Client: The binder covers a mostly helical surface and neighbouring loops on a DUF2007 domain-containing protein from Bacteroides pyogenes.

The target sequence is: MKEEKYDKAVEVFRGSAWEAEVIKGLLQSHGIPCVIQDGRLGAIAPYIDPDISLLVTEEQYEAAKNLIESNKKKAND

The starting antibody Fv is: VH: QVQLVQSGAEVKKPGSSVKVSCKASGGGFKRYINNWVRQAPGQGLEWMGGIIPIFDKTNYAQKFQGRVTITADKSTSTAYMELSSLRSEDTAVYYCARYPFRLFRGLGYDYVWGQGTTVTVSS VL: QSVLTQPPSASGTPGQRVTISCSGSSSNIGASYVNWYQQLPGTAPKLLIYDNNKRPSGVPDRFSGSKSGTSASLAISGLQSEDEADYYCAAEDRSTFEEVFGGGIKLTVL

Folding the sequences together gives this model.
Amino acid sequence: MKEEKYDKAVEVFRGSAWEAEVIKGLLQSHGIPCVIQDGRLGAIAPYIDPDISLLVTEEQYEAAKNLIESNKKKAND
Amino acid sequence: QVQLVQSGAEVKKPGSSVKVSCKASGGGFKRYINNWVRQAPGQGLEWMGGIIPIFDKTNYAQKFQGRVTITADKSTSTAYMELSSLRSEDTAVYYCARYPFRLFRGLGYDYVWGQGTTVTVSS
Amino acid sequence: QSVLTQPPSASGTPGQRVTISCSGSSSNIGASYVNWYQQLPGTAPKLLIYDNNKRPSGVPDRFSGSKSGTSASLAISGLQSEDEADYYCAAEDRSTFEEVFGGGIKLTVL
């Protein structure tokens, strides 16, 4: 059975610094490891996106995505 | 189209507190960041803090930390800002404003301001 | 005293192009999107430009925004008398998570 245990990081959320901290808190409170990738490199070139990326491992991607989607559905009630 | 309707003008004495309400129309209240911005007479805009109701998370300007409390009532679609230990320099128009949290940006891309609430602090 | 620096006033005549500047730092304008707000006399502010250079629905294309390094600019072409207002730039400070504003610039149309 093939098991994917790579540390390849995938983006699960992108936004402002405070927004990223809010979503990071959500994921961490549910036991999902995640890291913030600072987009400040874009501040050196005017066309580069300054958004903050929130990254999870490939292994955690579906769990993280499902948690975020569940909260999106609650916001639409 | 969303409207933010704020509570009426207030006259307060130094040392007291004020609580300003901001009622949203048009649904989707939980998915918006609700900010509070004030403007003293003849002065510019000053951010006080904000809340994202779905996550119940607040963000306060350091200048107001300890004096400001921002809350949201999801059942009434109303945000509140309470400022304590009022001084004469707190005399200002207090605005609420909102914009969508990034997850929801494609569902209602509005940046909307309330009409403002005048708070006068005098002895 | 505002975190972002704007000149206190500017003026122009109808039909002219004017540019309104806003200076910040690497932790705010240099690291985050810039918004612009218009405040007509006696009214609440309204969003004019978001994400550096995007116009919300209903804002005419004679308003344009740009950003370079730690500075942002709002340009108004075809100046009209109803453009007489205060204009504010704003950005998130990446390190404090605070929204920071410019001091505002009073645009007079002569």

Consultant: All structures and binding effects here come from computed predictions, not laboratory measurements. H: and L: mark the binder's heavy and light chains, target residues have no prefix, and each chain is numbered sequentially. Every step is compared with the reference, the best design so far.

Client: What about H:Ile52Val + L:Ala31Trp? The isoleucine in CDR-H2 rests against Trp18 and Val22, and the alanine in CDR-L1 against Arg40.

Consultant: The pair is a large predicted loss, with no reliable binding pose. Valine may leave a gap or tryptophan may crowd the target, but their effects cannot be separated.

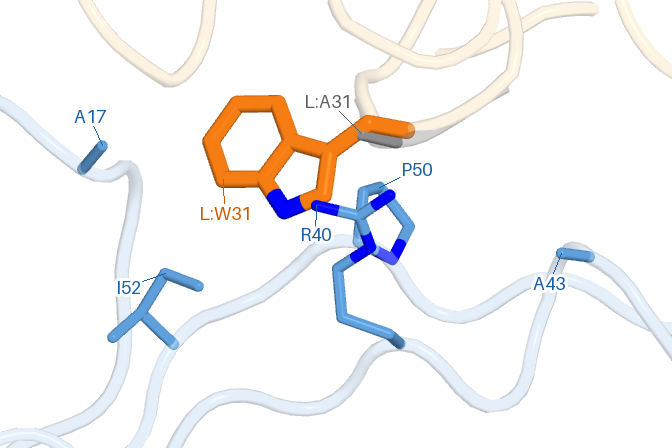
L:Ala31Trp is shown near Arg40 and Pro50, with the old side chain gray, the new one orange and target residues blue. Dashes in these pictures mark polar contacts in a single prediction; some don't hold up in repeat predictions, and the text doesn't count them.

Client: And H:Ile52Leu alone, at that same contact with Trp18 and Val22?

Consultant: It is predicted to bind worse. Leucine keeps Trp18 but loses Val22, while H:Ile54 loses Lys74 and L:Ala31 loses Arg40. Isoleucine's branching probably fits this hydrophobic patch better.

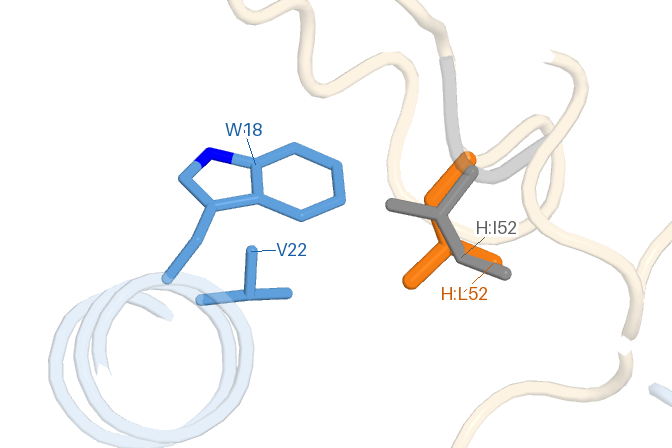
H:Ile52Leu is shown with Trp18 and Val22.

Client: H:Phe101 in CDR-H3 touches Glu19 and Ile23. What does H:Phe101Arg do?

Consultant: Predicted affinity is far lower, and the binder cannot be placed with confidence. Despite the nearby glutamate, a charged group may be poorly accommodated beside Ile23.

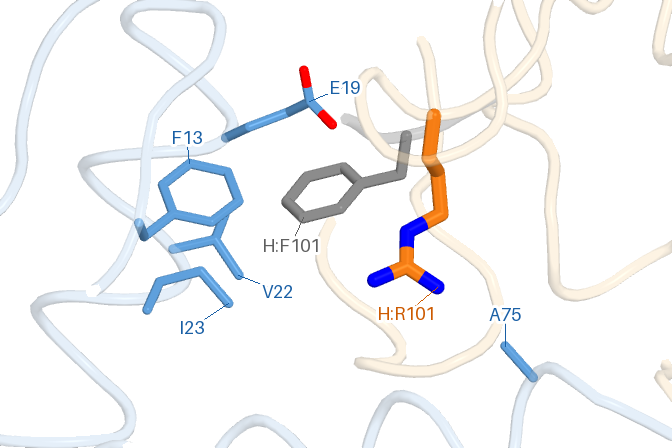
H:Phe101Arg is shown with Phe13, Glu19 and Ile23.

Client: How about L:Ser32Asp, where the CDR-L1 serine just grazes Pro50?

Consultant: It is predicted to weaken binding greatly, leaving no dependable pose. Repulsion from Asp49 and Asp51, which flank that proline, is a plausible cause.

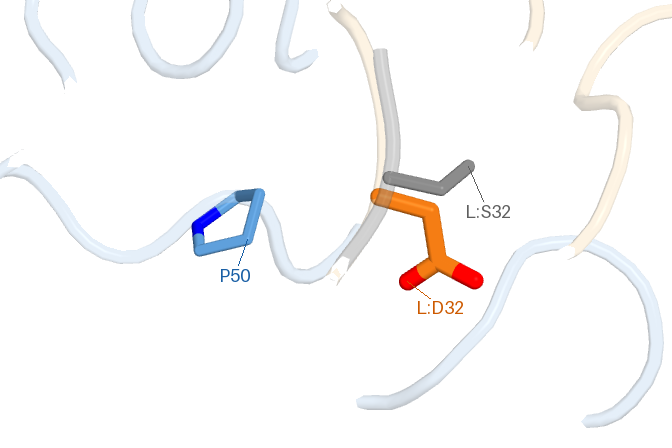
L:Ser32Asp appears beside Pro50.

Client: H:Lys57 in CDR-H2 lies against Val22. What happens with H:Lys57Tyr?

Consultant: That is predicted to be very damaging, and the new contacts are uncertain. A rigid ring may not fit where the flexible lysine does, or the positive charge may matter.

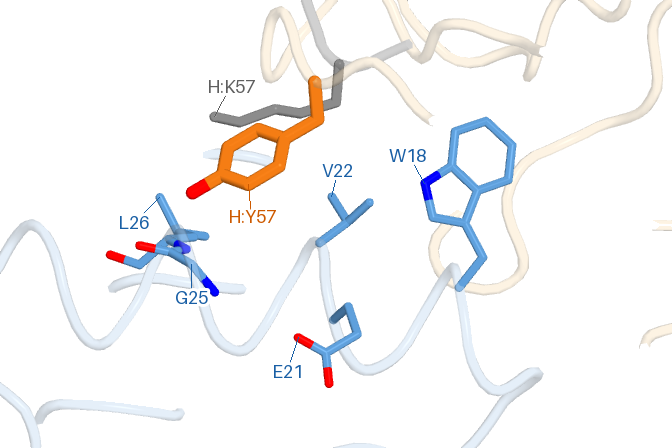
H:Lys57Tyr is drawn with Trp18, Glu21 and Val22.

Client: And H:Asn59Trp, replacing a CDR-H2 contact with Trp18?

Consultant: It is predicted to bind far worse, without a convincing pose. There is probably too little room beside Trp18 for a second indole.

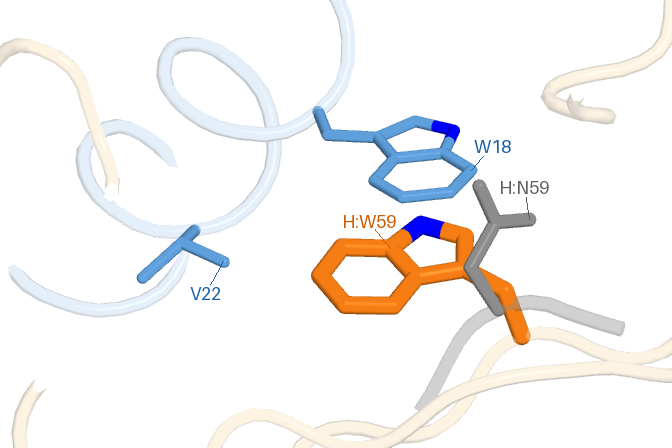
H:Asn59Trp is drawn with Trp18 and Val22.

Client: L:Phe97 in CDR-L3 meets Ala17, Trp18 and Glu21. How does L:Phe97Leu fare?

Consultant: It is predicted to be tolerated, though the reference stays. Leucine touches only Ala17, while L:Glu92 gains Ser16. The aromatic ring seems dispensable.

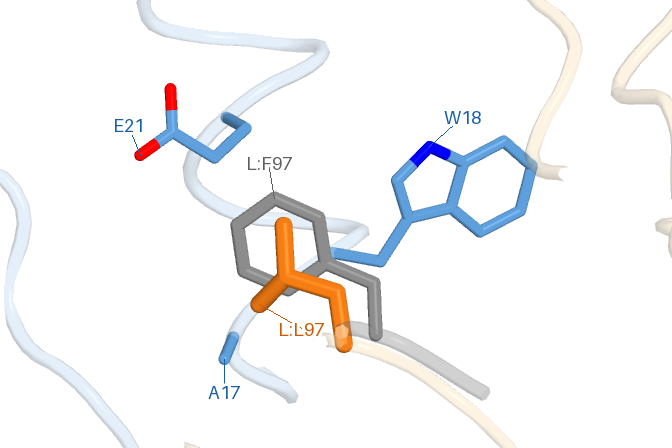
L:Phe97Leu is shown with Ala17, Trp18 and Glu21.

Client: What of H:Ile51Leu, at a CDR-H2 position that hardly reaches Trp18?

Consultant: Predicted affinity is about the same, so it is not kept. Leucine is equally peripheral, which may explain this, although H:Ile54 loses Lys74.

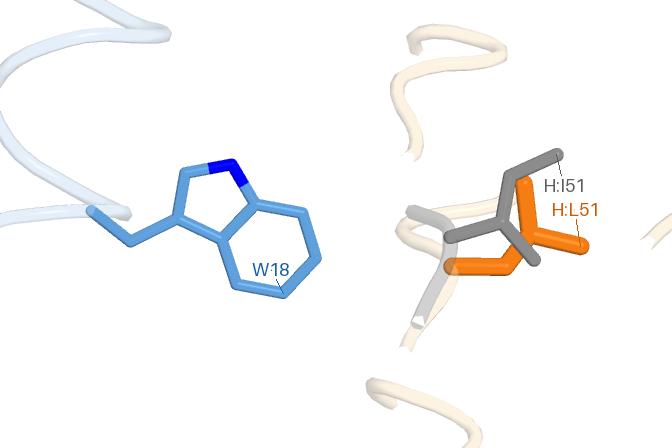
H:Ile51Leu appears near Trp18.

Client: L:Arg94 in CDR-L3 forms a salt bridge with Asp38, hydrogen-bonds to the Pro50 backbone and touches Ala17, Arg40 and Ile52. What about L:Arg94Tyr?

Consultant: That is a predicted loss. Tyrosine retains only Ala17 and Ile52, and H:Ile54 loses Lys74. The ring apparently cannot make up for arginine's salt bridge and hydrogen bond.

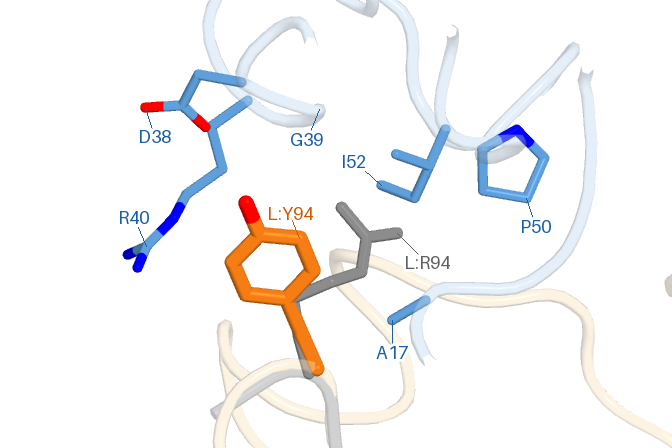
L:Arg94Tyr is shown with Asp38, Pro50 and Ile52.

Client: And H:Lys30Arg + H:Phe101Tyr? The CDR-H1 lysine hydrogen-bonds to the Lys74 backbone and touches Ala75, while the phenylalanine meets Glu19 and Ile23.

Consultant: Together they are predicted to weaken binding sharply, and no trustworthy pose emerges. Burying a hydroxyl near Ile23 could be costly, but this step alone cannot assign blame.

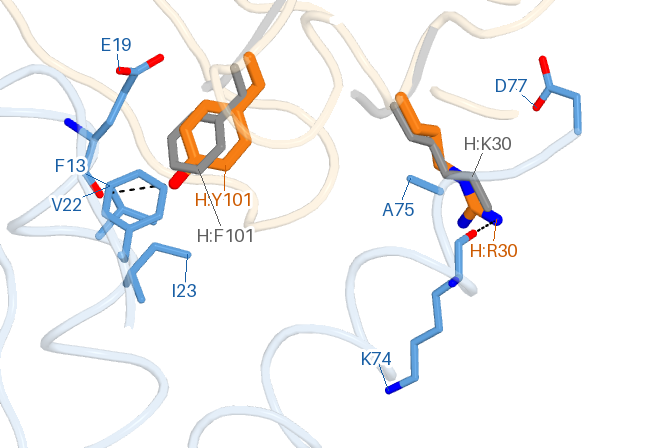
H:Lys30Arg + H:Phe101Tyr is drawn with Glu19, Ile23, Lys74 and Ala75.

Client: H:Ile54 in CDR-H2 sits against Lys74 and Ala75. What does H:Ile54Leu bring?

Consultant: It brings a predicted gain and becomes the reference. Leucine touches the same residues, so the contacts do not explain it; its shape may simply suit the helix better.

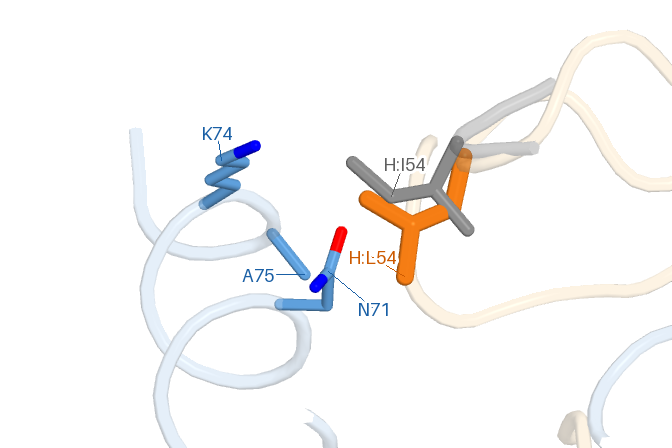
H:Ile54Leu is shown with Asn71, Lys74 and Ala75.

Client: In this reference, H:Arg31 in CDR-H1 hydrogen-bonds to Asn76, and H:Lys57 touches Val22. How about H:Arg31Ile + H:Lys57Tyr?

Consultant: Predicted affinity is far lower, with no reliable placement. H:Lys57Tyr was already a large predicted loss alone, so it may suffice to explain this; the isoleucine's effect is unknown.

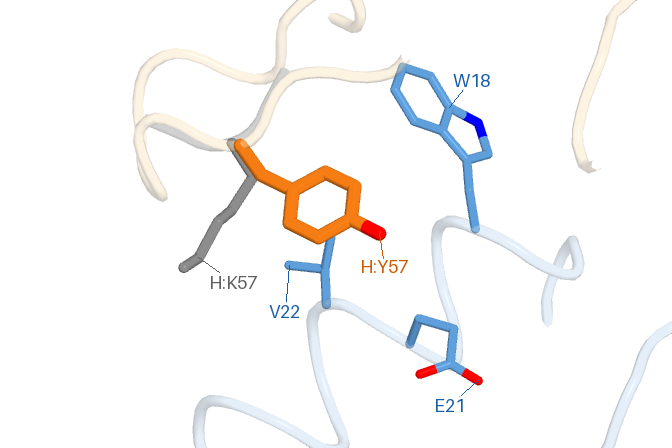
H:Lys57Tyr appears with Trp18, Glu21 and Val22.

Client: And H:Lys30Arg by itself? The lysine now has a salt bridge with Asp77 besides its Lys74 and Ala75 contacts.

Consultant: It is predicted to be tolerated, but is not carried forward. Arginine preserves all those interactions. That points to H:Phe101Tyr as the problem in the earlier pair, although the reference has since changed.

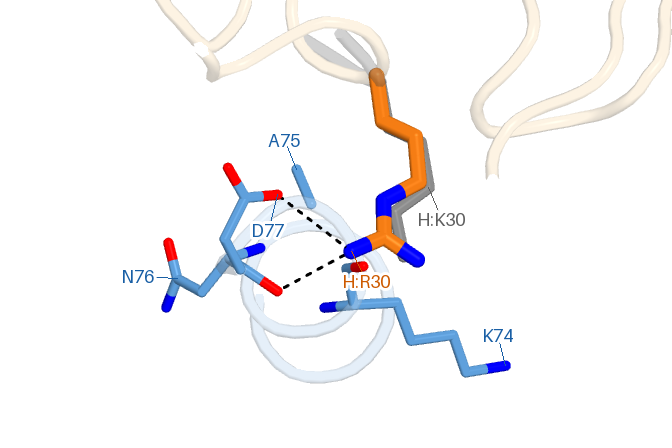
H:Lys30Arg is shown with Lys74, Ala75 and Asp77.

Client: H:Gly50 in CDR-H2 only brushes Trp18. What follows from H:Gly50Phe?

Consultant: A large predicted loss follows, and the pose becomes uncertain. Glycine probably leaves space for Trp18 that a phenyl ring would occupy.

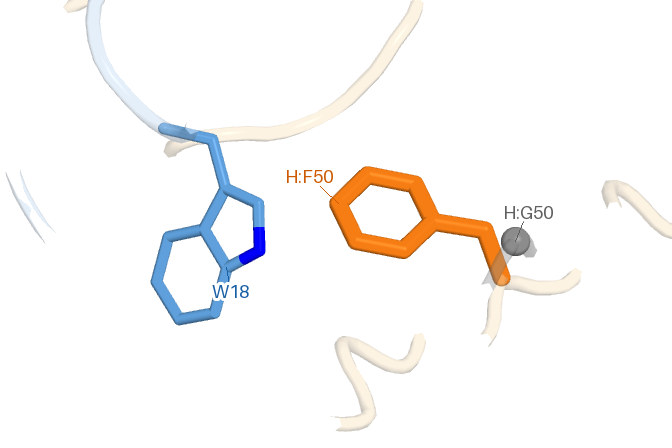
H:Gly50Phe is drawn beside Trp18.

Client: What about L:Ala31Val, where the alanine now makes only glancing contact with Pro50?

Consultant: Predicted binding is essentially unchanged, and the reference stands. Valine likewise skims Pro50, while L:Phe97 loses Trp18. This edge position seems to accept a little more bulk.

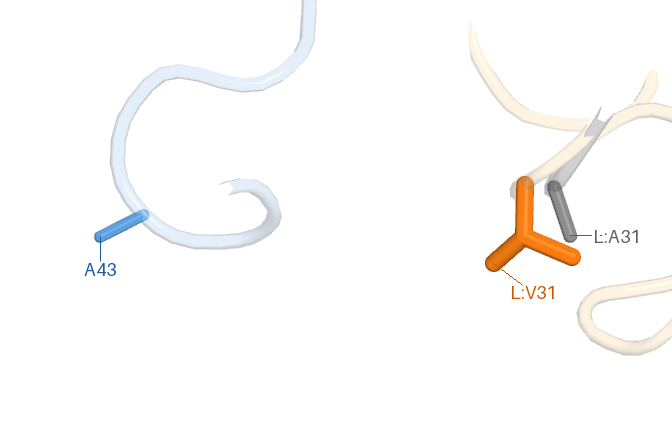
L:Ala31Val is shown with Ala43.

Client: How does L:Phe97Leu do on this reference, where phenylalanine still meets Ala17, Trp18 and Glu21?

Consultant: Again it is predicted to be tolerated and is not kept. Leucine holds Ala17 and Trp18 but loses Glu21, suggesting that a smaller hydrophobic side chain suffices.

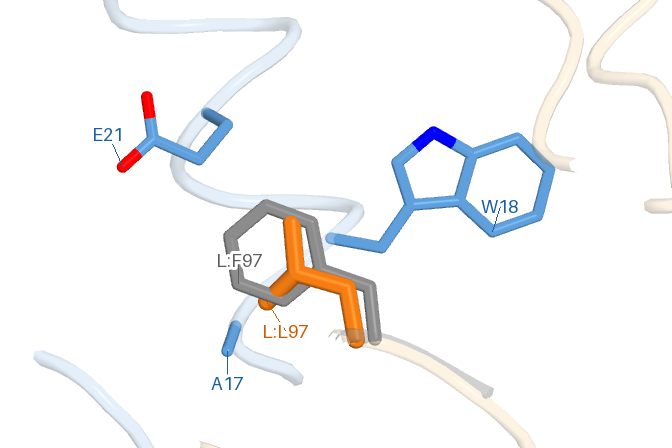
L:Phe97Leu appears with Ala17, Trp18 and Glu21.

Client: And H:Arg31Lys + L:Glu99Tyr? The arginine hydrogen-bonds to Asn76, while the CDR-L3 glutamate has no consistent target contact.

Consultant: The pair is predicted to strengthen binding and becomes the reference. Lysine trades the Asn76 bond for contact with Ala75, and tyrosine makes no lasting contact. Elsewhere, H:Arg102 gains packing against Glu19, H:Leu103 against Ile23 and L:Tyr33 against Asp51, while L:Phe97 loses Trp18. The loops may settle differently, or removing a negative charge may suit the target's acidic patches, but neither mutation can be credited alone.

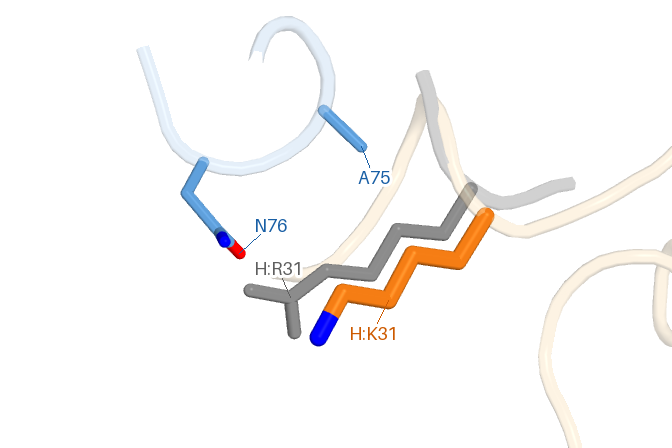
H:Arg31Lys is shown with Ala75 and Asn76.

Client: Which design is best overall?

Consultant: The one carrying H:Arg31Lys + H:Ile54Leu + L:Glu99Tyr. It is predicted to bind far better than the start, with moderate confidence in the modelled interface.

Its sequence is: VH: QVQLVQSGAEVKKPGSSVKVSCKASGGGFKKYINNWVRQAPGQGLEWMGGIIPLFDKTNYAQKFQGRVTITADKSTSTAYMELSSLRSEDTAVYYCARYPFRLFRGLGYDYVWGQGTTVTVSS VL: QSVLTQPPSASGTPGQRVTISCSGSSSNIGASYVNWYQQLPGTAPKLLIYDNNKRPSGVPDRFSGSKSGTSASLAISGLQSEDEADYYCAAEDRSTFEYVFGGGIKLTVL

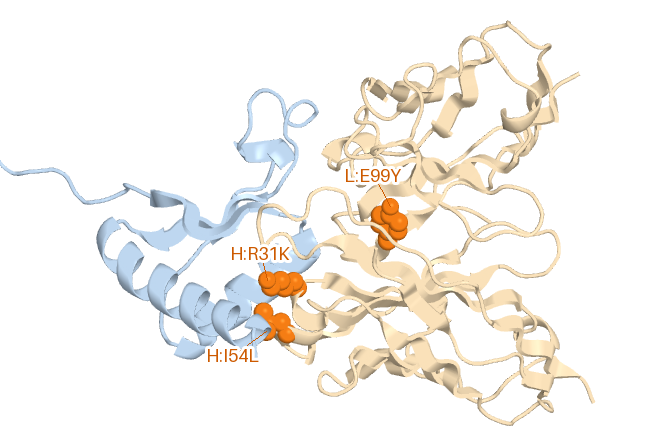
The final complex shows the target in pale blue and the binder in pale orange, with changed side chains as orange spheres.

Client: So what does this target want from a binder?

Consultant: The predictions favor closely fitted hydrophobic side chains along the helix bearing Trp18, Val22 and Ile23: isoleucine at H:52 and phenylalanine at H:101, with either phenylalanine or leucine at L:97. Around Lys74 and Ala75, they favor leucine at H:54 and accept lysine or arginine at H:30. Lysine at H:31 is supported only together with tyrosine at L:99. Arginine is preferred at L:94, facing Asp38.

H:Phe55, H:Leu103 and H:Phe104 add packing, H:Arg102 pairs with Asp51, and L:Tyr33 and L:Glu92 supply hydrogen bonds, though no step tests them. The predictions argue against bulky aromatics at H:50, H:57 and H:59, aspartate at L:32, and arginine or probably tyrosine at H:101.